# Designing a minibinder for a YCII-related domain-containing protein

The target is a YCII-related domain-containing protein from Pseudomonadota.

Target sequence: MTRWVVIFDDNPEMLDVRRKSGAQHLDYLRANSTKILIGGGLRNAPGEPFVGGLWVVEADGRDEIVKLVENDPYYHPEFRSFKILTWGKALEDRTTTL

Starting minibinder: SGELTPEELAAELEEYIAFLKNQLADLKASKKAAKEMIKKNKENRERYKKMYKLLPRVIKEVKVEIAETKRQLAAVLAQ

The structures and binding effects described here are plausible, but all are computed and none is measured.

## The two binder helices

The first mutant is Gln23Val/Tyr48Lys/Lys50Asn/Glu65Met. On the binder's first helix, Gln23 hydrogen-bonds to the backbone of target Arg18 and Arg19. On the second, Tyr48 hydrogen-bonds to target Asn44 and Glu48, Lys50 rests against target Pro12, and Glu65 grazes target Arg19. Swap in these mutations and the design ends up a much weaker predicted binder, with no reliable placement on the target. Lost hydrogen bonds may be responsible, but no one mutation can be blamed.

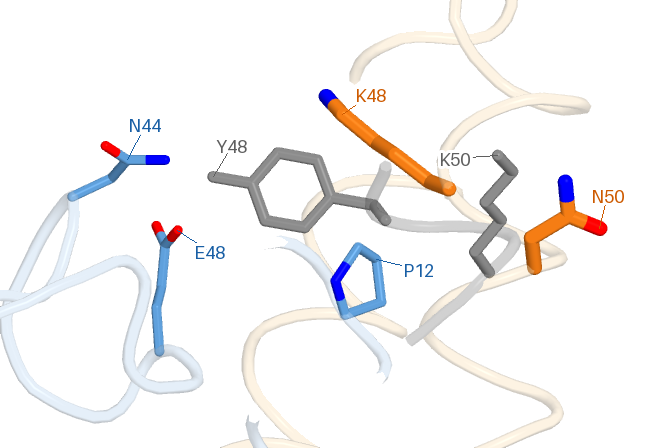
Tyr48Lys and Lys50Asn, overlaid on the earlier pose near target Pro12, Asn44 and Glu48, with old side chains gray, new ones orange and target residues blue. The close-ups each come from a single predicted structure, whose polar contacts are dashed; a bond that most other predictions lack is treated as absent in the text.

Phe19Ile/Ala33Leu/Tyr48Trp/Glu61Phe again changes both helices. Binder Phe19 lies against target Gly22, Ala23 and Leu26, binder Ala33 and Tyr48 contact target Glu48, and binder Glu61 forms a salt bridge with target Arg19. As a result of these mutations, a great deal of predicted affinity is lost. The modelled arrangement is too uncertain to read, though greasy side chains are probably poor substitutes for a hydroxyl and a carboxylate that had polar partners.

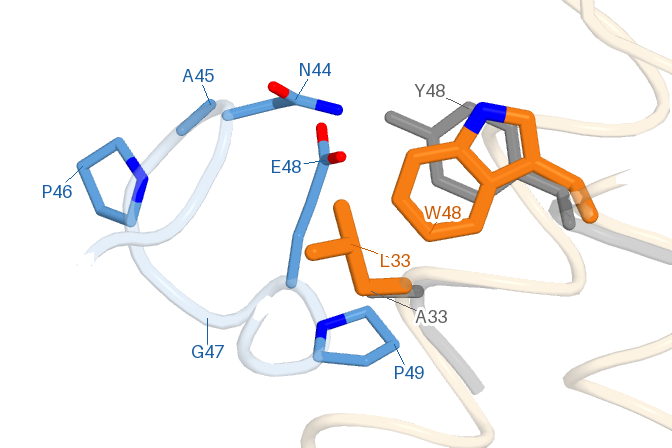
Tyr48Trp and Ala33Leu, overlaid on the earlier pose beside the target loop from Asn44 to Pro49.

Phe19Val changes only the binder ring that covers target Gly22, Ala23 and Leu26. With it installed, the design is expected to prove a far inferior binder, and no dependable pose emerges. Glycine and alanine leave a shallow surface on a helix, which a flat ring can cover and a short, branched valine probably cannot reach.

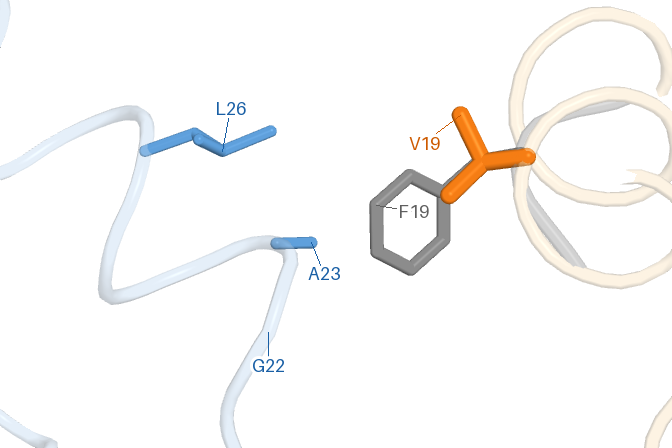
Phe19Val, overlaid on the earlier pose by target Gly22, Ala23 and Leu26.

Ala78Leu sits near the end of the binder's second helix, where the alanine has no steady contact with the target. Its effect on predicted binding, judged against the starting design, is an improvement, and it is carried forward. The leucine stays clear of the target too, so contacts do not explain the gain.

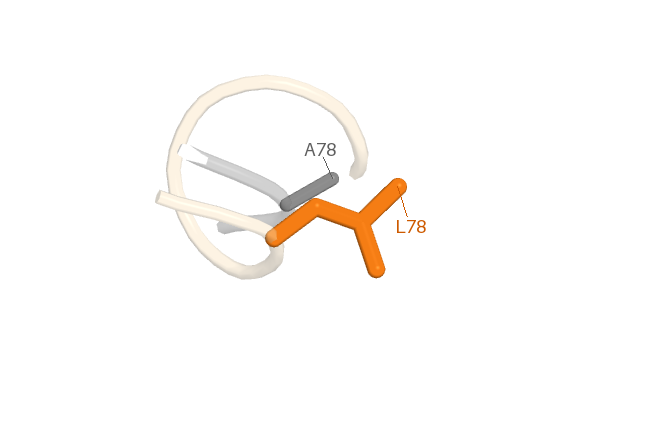
Ala78Leu, with no target residue close enough to be drawn.

Phe19Tyr/Met37Gln alters the binder's ring over target Gly22, Ala23 and Leu26 and its methionine against target Glu48. Against the best design so far, the pair likely wins on binding, and both mutations are kept. Binder Tyr19 packs against target Ala23 and hydrogen-bonds to its backbone, while binder Gln37 still leans on target Glu48. Binder Gln23 loses its bond to the backbone of target Arg19. Keeping a ring while adding a hydroxyl could explain the gain, although a polar glutamine may also suit its charged neighbour.

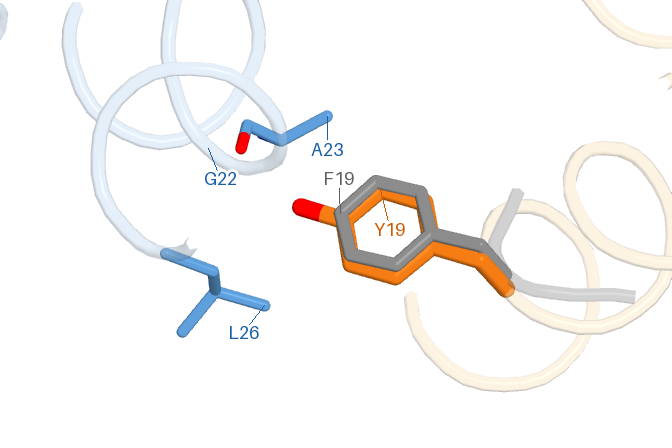
Phe19Tyr beside target Gly22, Ala23 and Leu26.

## Around target Arg19 and the Arg43 to Pro49 loop

Val58Asn/Val62Gln replaces two valines on the binder's second helix. Both press on target Arg19, and Val58 also on target Asp16. Swap in the two amides and the design ends up binding far more weakly in the prediction, with no trustworthy pose. The contacts offer no explanation, and one paired change cannot show that either position rejects polar residues.

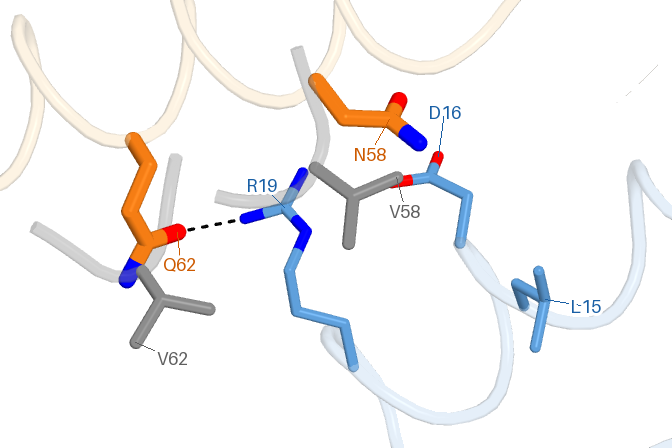
Val58Asn and Val62Gln near target Leu15, Asp16 and Arg19.

Ser30Tyr enlarges a first-helix binder residue that nestles against target Glu48 and Pro49. As a result, predicted affinity drops sharply, and the binder's position becomes uncertain. The helix probably passes too close to this target loop to leave room for a tyrosine ring.

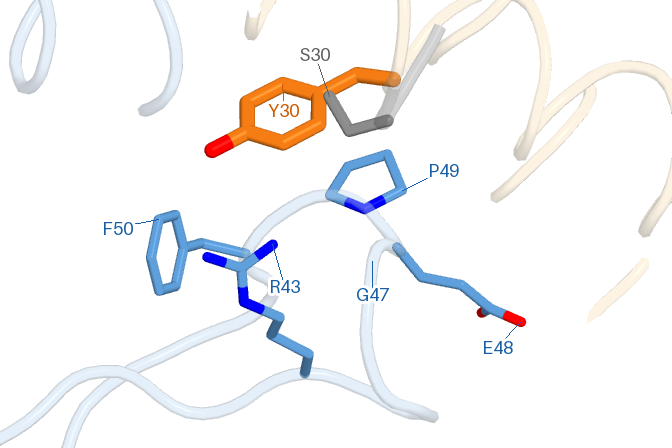
Ser30Tyr among target Arg43, Gly47, Glu48, Pro49 and Phe50.

In Lys21Gln/Ala29Glu, binder Lys21 has no lasting contact with the target, and binder Ala29 only brushes target Gly47. With both mutations installed, the design should prove an equivalent binder, and neither is retained. Binder Gln21 remains out of contact, while Glu29 now packs against target Gly47. A glycine offers no charged partner, so the extra contact may be worth little.

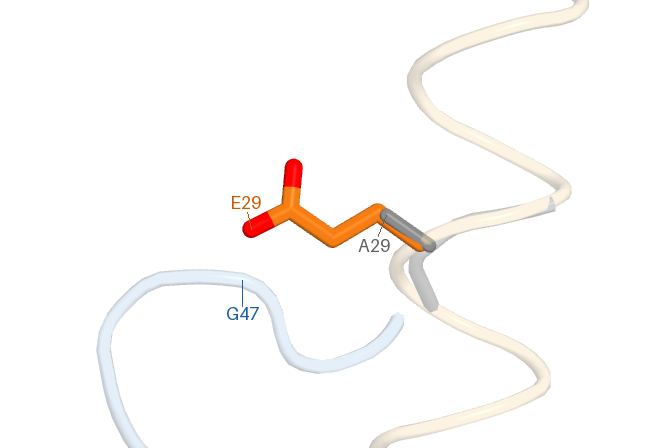
Ala29Glu next to target Gly47.

Gln23Met/Tyr48Thr/Leu55Ile/Glu61Ser affects several patches. Binder Gln23 now only skims target Arg18 and Arg19, binder Tyr48 bonds to target Asn44 and Glu48, binder Leu55 touches target Leu15, and binder Glu61 lies along target Arg19. The effect on computed binding is a large reduction, leaving no credible docked arrangement. Threonine has a hydroxyl but probably lacks tyrosine's reach. Every replacement of binder Tyr48 so far has come with a steep loss, though always alongside other mutations.

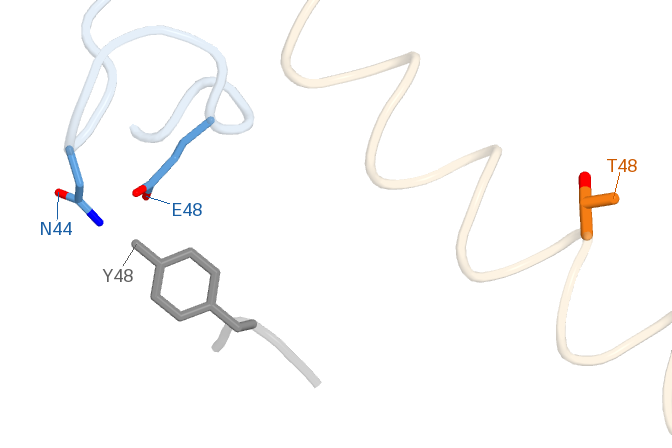
Tyr48Thr, overlaid on the earlier pose near target Asn44 and Glu48.

Tyr19Trp/Gln37Phe/Arg57Glu/Glu61Leu replaces the binder residues that, in order, hydrogen-bond to target Ala23, rest on target Glu48, form a salt bridge with target Asp16 and lie along target Arg19. Against the best design so far, this mutant likely loses on binding by a wide margin, and it cannot be placed reliably. Reversing the charge at binder position 57 would set one acid against another. That is a plausible cause, as is the loss of the tyrosine hydroxyl.

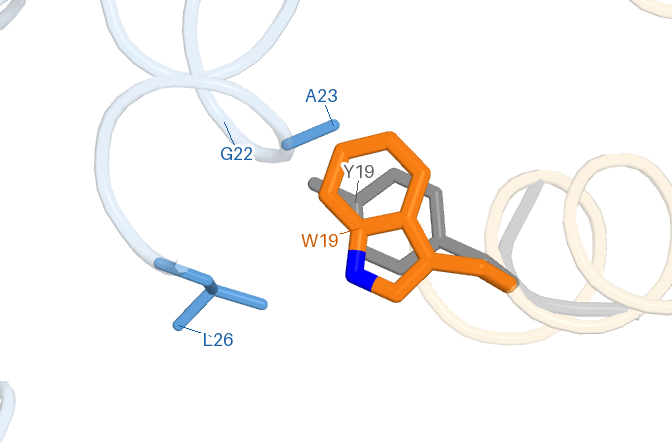
Tyr19Trp, overlaid on the earlier pose by target Gly22, Ala23 and Leu26.

Val62Gln/Leu78Ala changes a binder valine that packs on target Arg19 and reverts the leucine that lies away from the target. Swap these in and the design ends up a much weaker predicted binder, again without a dependable pose. Undoing the helpful leucine may contribute, but its share cannot be separated from the glutamine's.

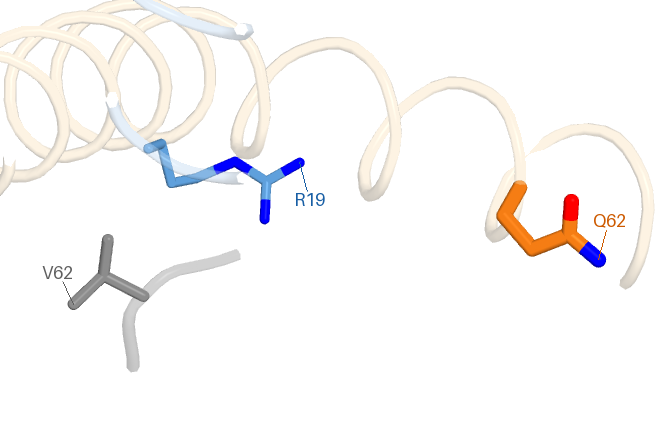
Val62Gln, overlaid on the earlier pose beside target Arg19.

Ala29Glu now appears alone, at the binder position that just grazes target Gly47. As a result of it, predicted affinity is neither gained nor lost, and the alanine stays. The glutamate again rests on the target glycine, which suggests that this position tolerates a longer side chain without profiting from it.

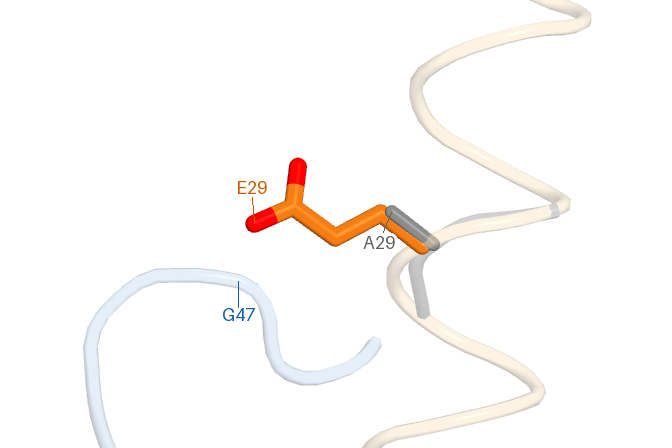
Ala29Glu alongside target Gly47.

Lys42Pro/Val62Gln changes a lysine in the loop between the binder's helices, clear of the target, and the valine against target Arg19. With the pair installed, the design is predicted to prove a superior binder, and both mutations go forward. Binder Gln62 still packs on target Arg19, which gains a salt bridge from binder Glu65. Binder Ser30 loses contact with target Glu48, and binder Ala34 eases away from target Pro49. Since Val62Gln also appeared in two poor mutants, its effect seems to depend on context. The proline may stiffen the loop and help position the helices, but it is not tested alone.

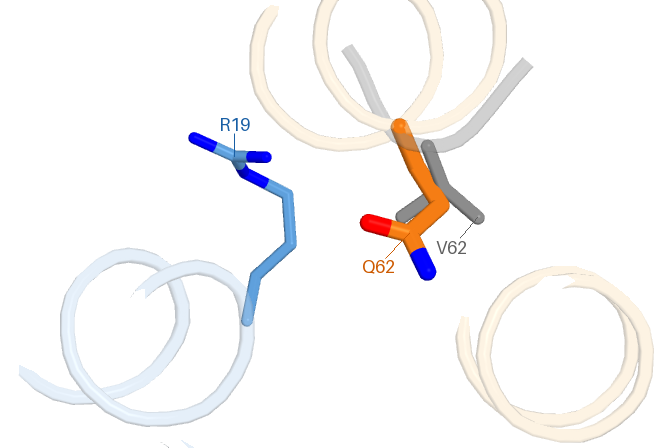
Val62Gln beside target Arg19.

## The charged contacts and the target's Gly22 to Leu26 patch

In Asp26Gln/Leu27Val/Ala34Leu/Gln62Phe, binder Asp26 starts with a salt bridge to target Arg43. Binder Leu27 brushes target Arg19, binder Gln62 packs on it, and binder Ala34 brushes target Pro49. The effect on predicted binding, judged against the best design so far, is a reduction. Binder Gln26 makes only a hydrogen bond to target Arg43, and Val27 falls out of contact. Binder Leu34 and Phe62 pack on target Pro49 and Arg19 respectively, and Ser30 bonds to the backbone of target Gly47. However, binder Arg47 lets go of target Val51, and binder Val58 of target Asp16. The new contacts apparently do not repay these losses, of which the salt bridge may matter most.

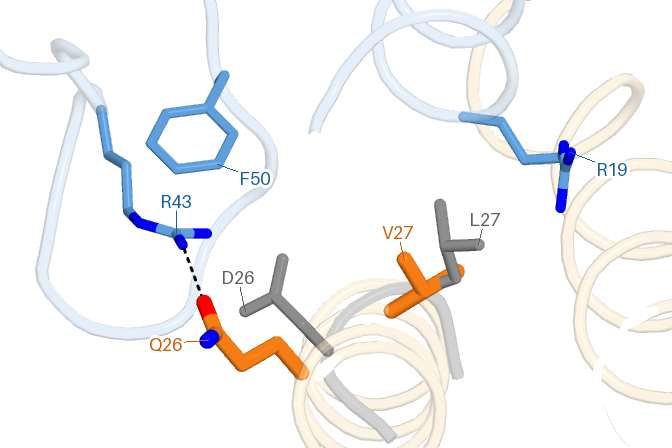
Asp26Gln and Leu27Val near target Arg19, Arg43 and Phe50.

Tyr19Ala/Ala34Ile/Leu54Glu/Glu61Ile replaces the binder's tyrosine on target Ala23, its alanine near target Pro49 and its leucine on target Glu13. It also removes a glutamate that pairs with target Arg19 but lies near the like-charged target Asp16. Against the best design so far, it likely loses heavily on binding. The pose shifts, with binder Ala19 out of contact and Ile61 scarcely reaching the target. Binder Ile34 meets target Glu48 and Pro49, and binder Glu54 meets target Pro12, but Gln37 and Arg47 lose their holds on target Glu48 and Val51. Removing both the ring and a salt bridge probably unseats the binder.

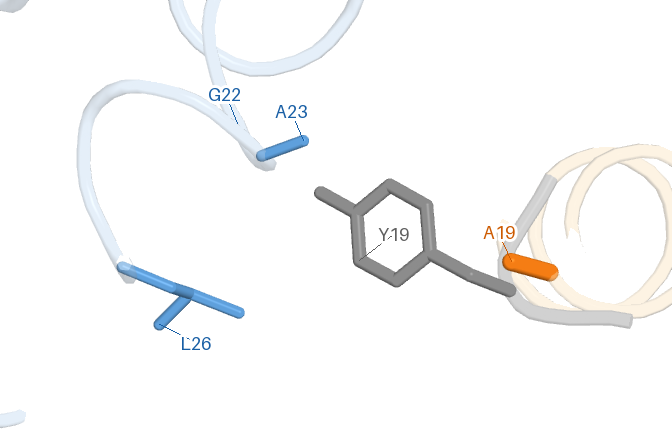
Tyr19Ala facing target Gly22, Ala23 and Leu26.

Glu65Asp shortens a binder acid that forms a salt bridge with target Arg19. Swap it in and the design ends up, by prediction, binding about like the best design so far, which stays unchanged. The bridge survives, and binder Gln62 gains a hydrogen bond to that arginine while binder Glu61 stops packing on it. Charge seems to matter more than length at position 65.

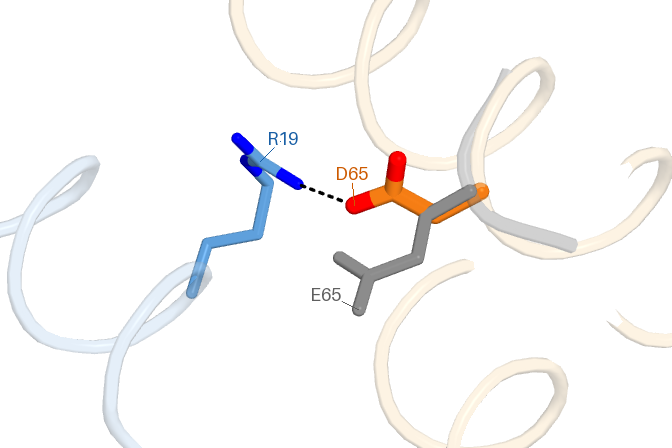
Glu65Asp next to target Arg19.

Ala29Glu/Pro56Phe/Val58Asn/Glu65Asp changes the binder's alanine near target Gly47, a second-helix proline away from the target, the valine on target Asp16 and Arg19, and the glutamate paired with that arginine. As a result of these mutations, predicted affinity is gained, and all four are kept. Binder Asn58 hydrogen-bonds to target Asp16 and the backbone of Leu15 while still packing on Arg19. Binder Glu29 rests on target Gly47, Asp65 keeps its bridge, and Phe56 makes no steady contact.

Elsewhere, binder Ser30 bonds to target Arg43, Lys50 pairs with target Glu13, and Leu55 reaches target Pro49. Binder Glu61 no longer crowds target Asp16, although binder Arg47 leaves target Val51. Ala29Glu and Glu65Asp were each neutral alone, which points tentatively to the other two mutations. Removing a proline may regularize the helix and let the asparagine, previously part of a poor mutant, find its partners.

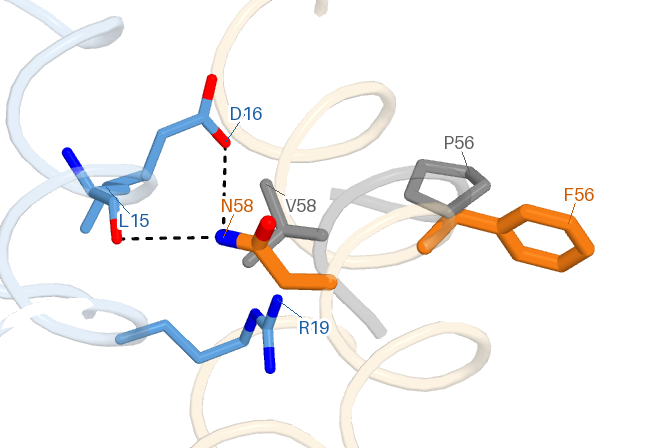
Val58Asn and Pro56Phe, with target Leu15, Asp16 and Arg19.

Tyr19Arg replaces the binder ring that packs on target Ala23 and Leu26 and hydrogen-bonds to the Ala23 backbone. With it installed, the design is expected to prove an inferior binder, so the tyrosine stays. The new arginine makes no lasting contact with the target. Length alone seems insufficient, since a flexible, charged chain is a poor match for this shallow, nonpolar patch.

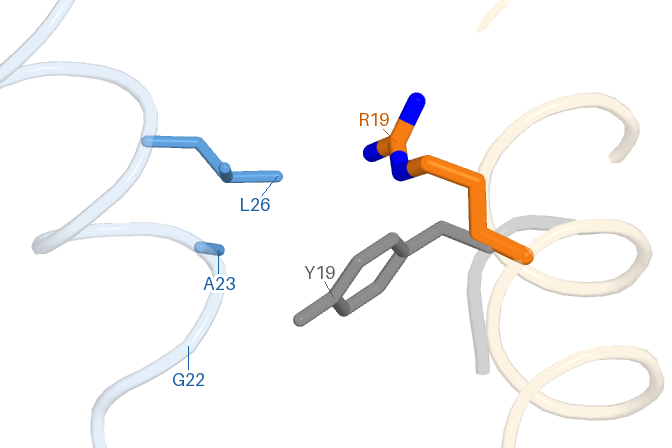
Tyr19Arg opposite target Gly22, Ala23 and Leu26.

## What the target wants from a binder

The best design overall carries Phe19Tyr/Ala29Glu/Met37Gln/Lys42Pro/Pro56Phe/Val58Asn/Val62Gln/Glu65Asp/Ala78Leu. It is predicted to bind far better than the starting design, with a confidently modelled interface.

Final sequence: SGELTPEELAAELEEYIAYLKNQLADLKESKKAAKEQIKKNPENRERYKKMYKLLFRNIKEQKVDIAETKRQLAAVLLQ

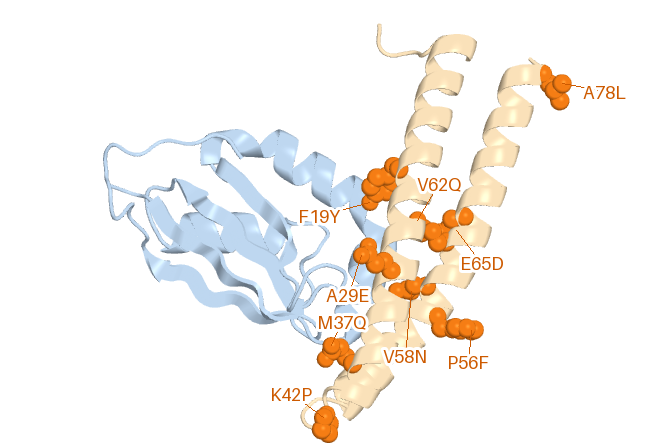
The whole final complex, with the target pale blue, the binder pale orange and side chains that differ from the start as orange spheres.

On the binder's first helix, the predictions favor tyrosine or phenylalanine at position 19 to cover the target's Gly22 to Leu26 patch. They also favor an acid at 26 to pair with target Arg43, and a small serine at 30 against the target loop.

On the second helix, the favored design keeps Tyr48 bonded to target Asn44 and Glu48, and nonpolar Met51, Leu54 and Leu55 over target Pro12, Leu15 and Pro49. Binder Lys50 and Arg57 supply positive charges for target Glu13 and Asp16. Target Arg19 is a hub, met by binder acids at 61 and 65 and amides at 23, 58 and 62, although the last two appear in improved designs only alongside changes away from the interface. Such changes, at binder positions 42, 56 and 78, may help by shaping the fold.

The predictions argue against short or charged side chains at binder position 19 and against bulk at 30. Less firmly, because these mutations came in groups, they also argue against replacing binder Tyr48 or giving up the charges that face target Asp16, Arg19 and Arg43.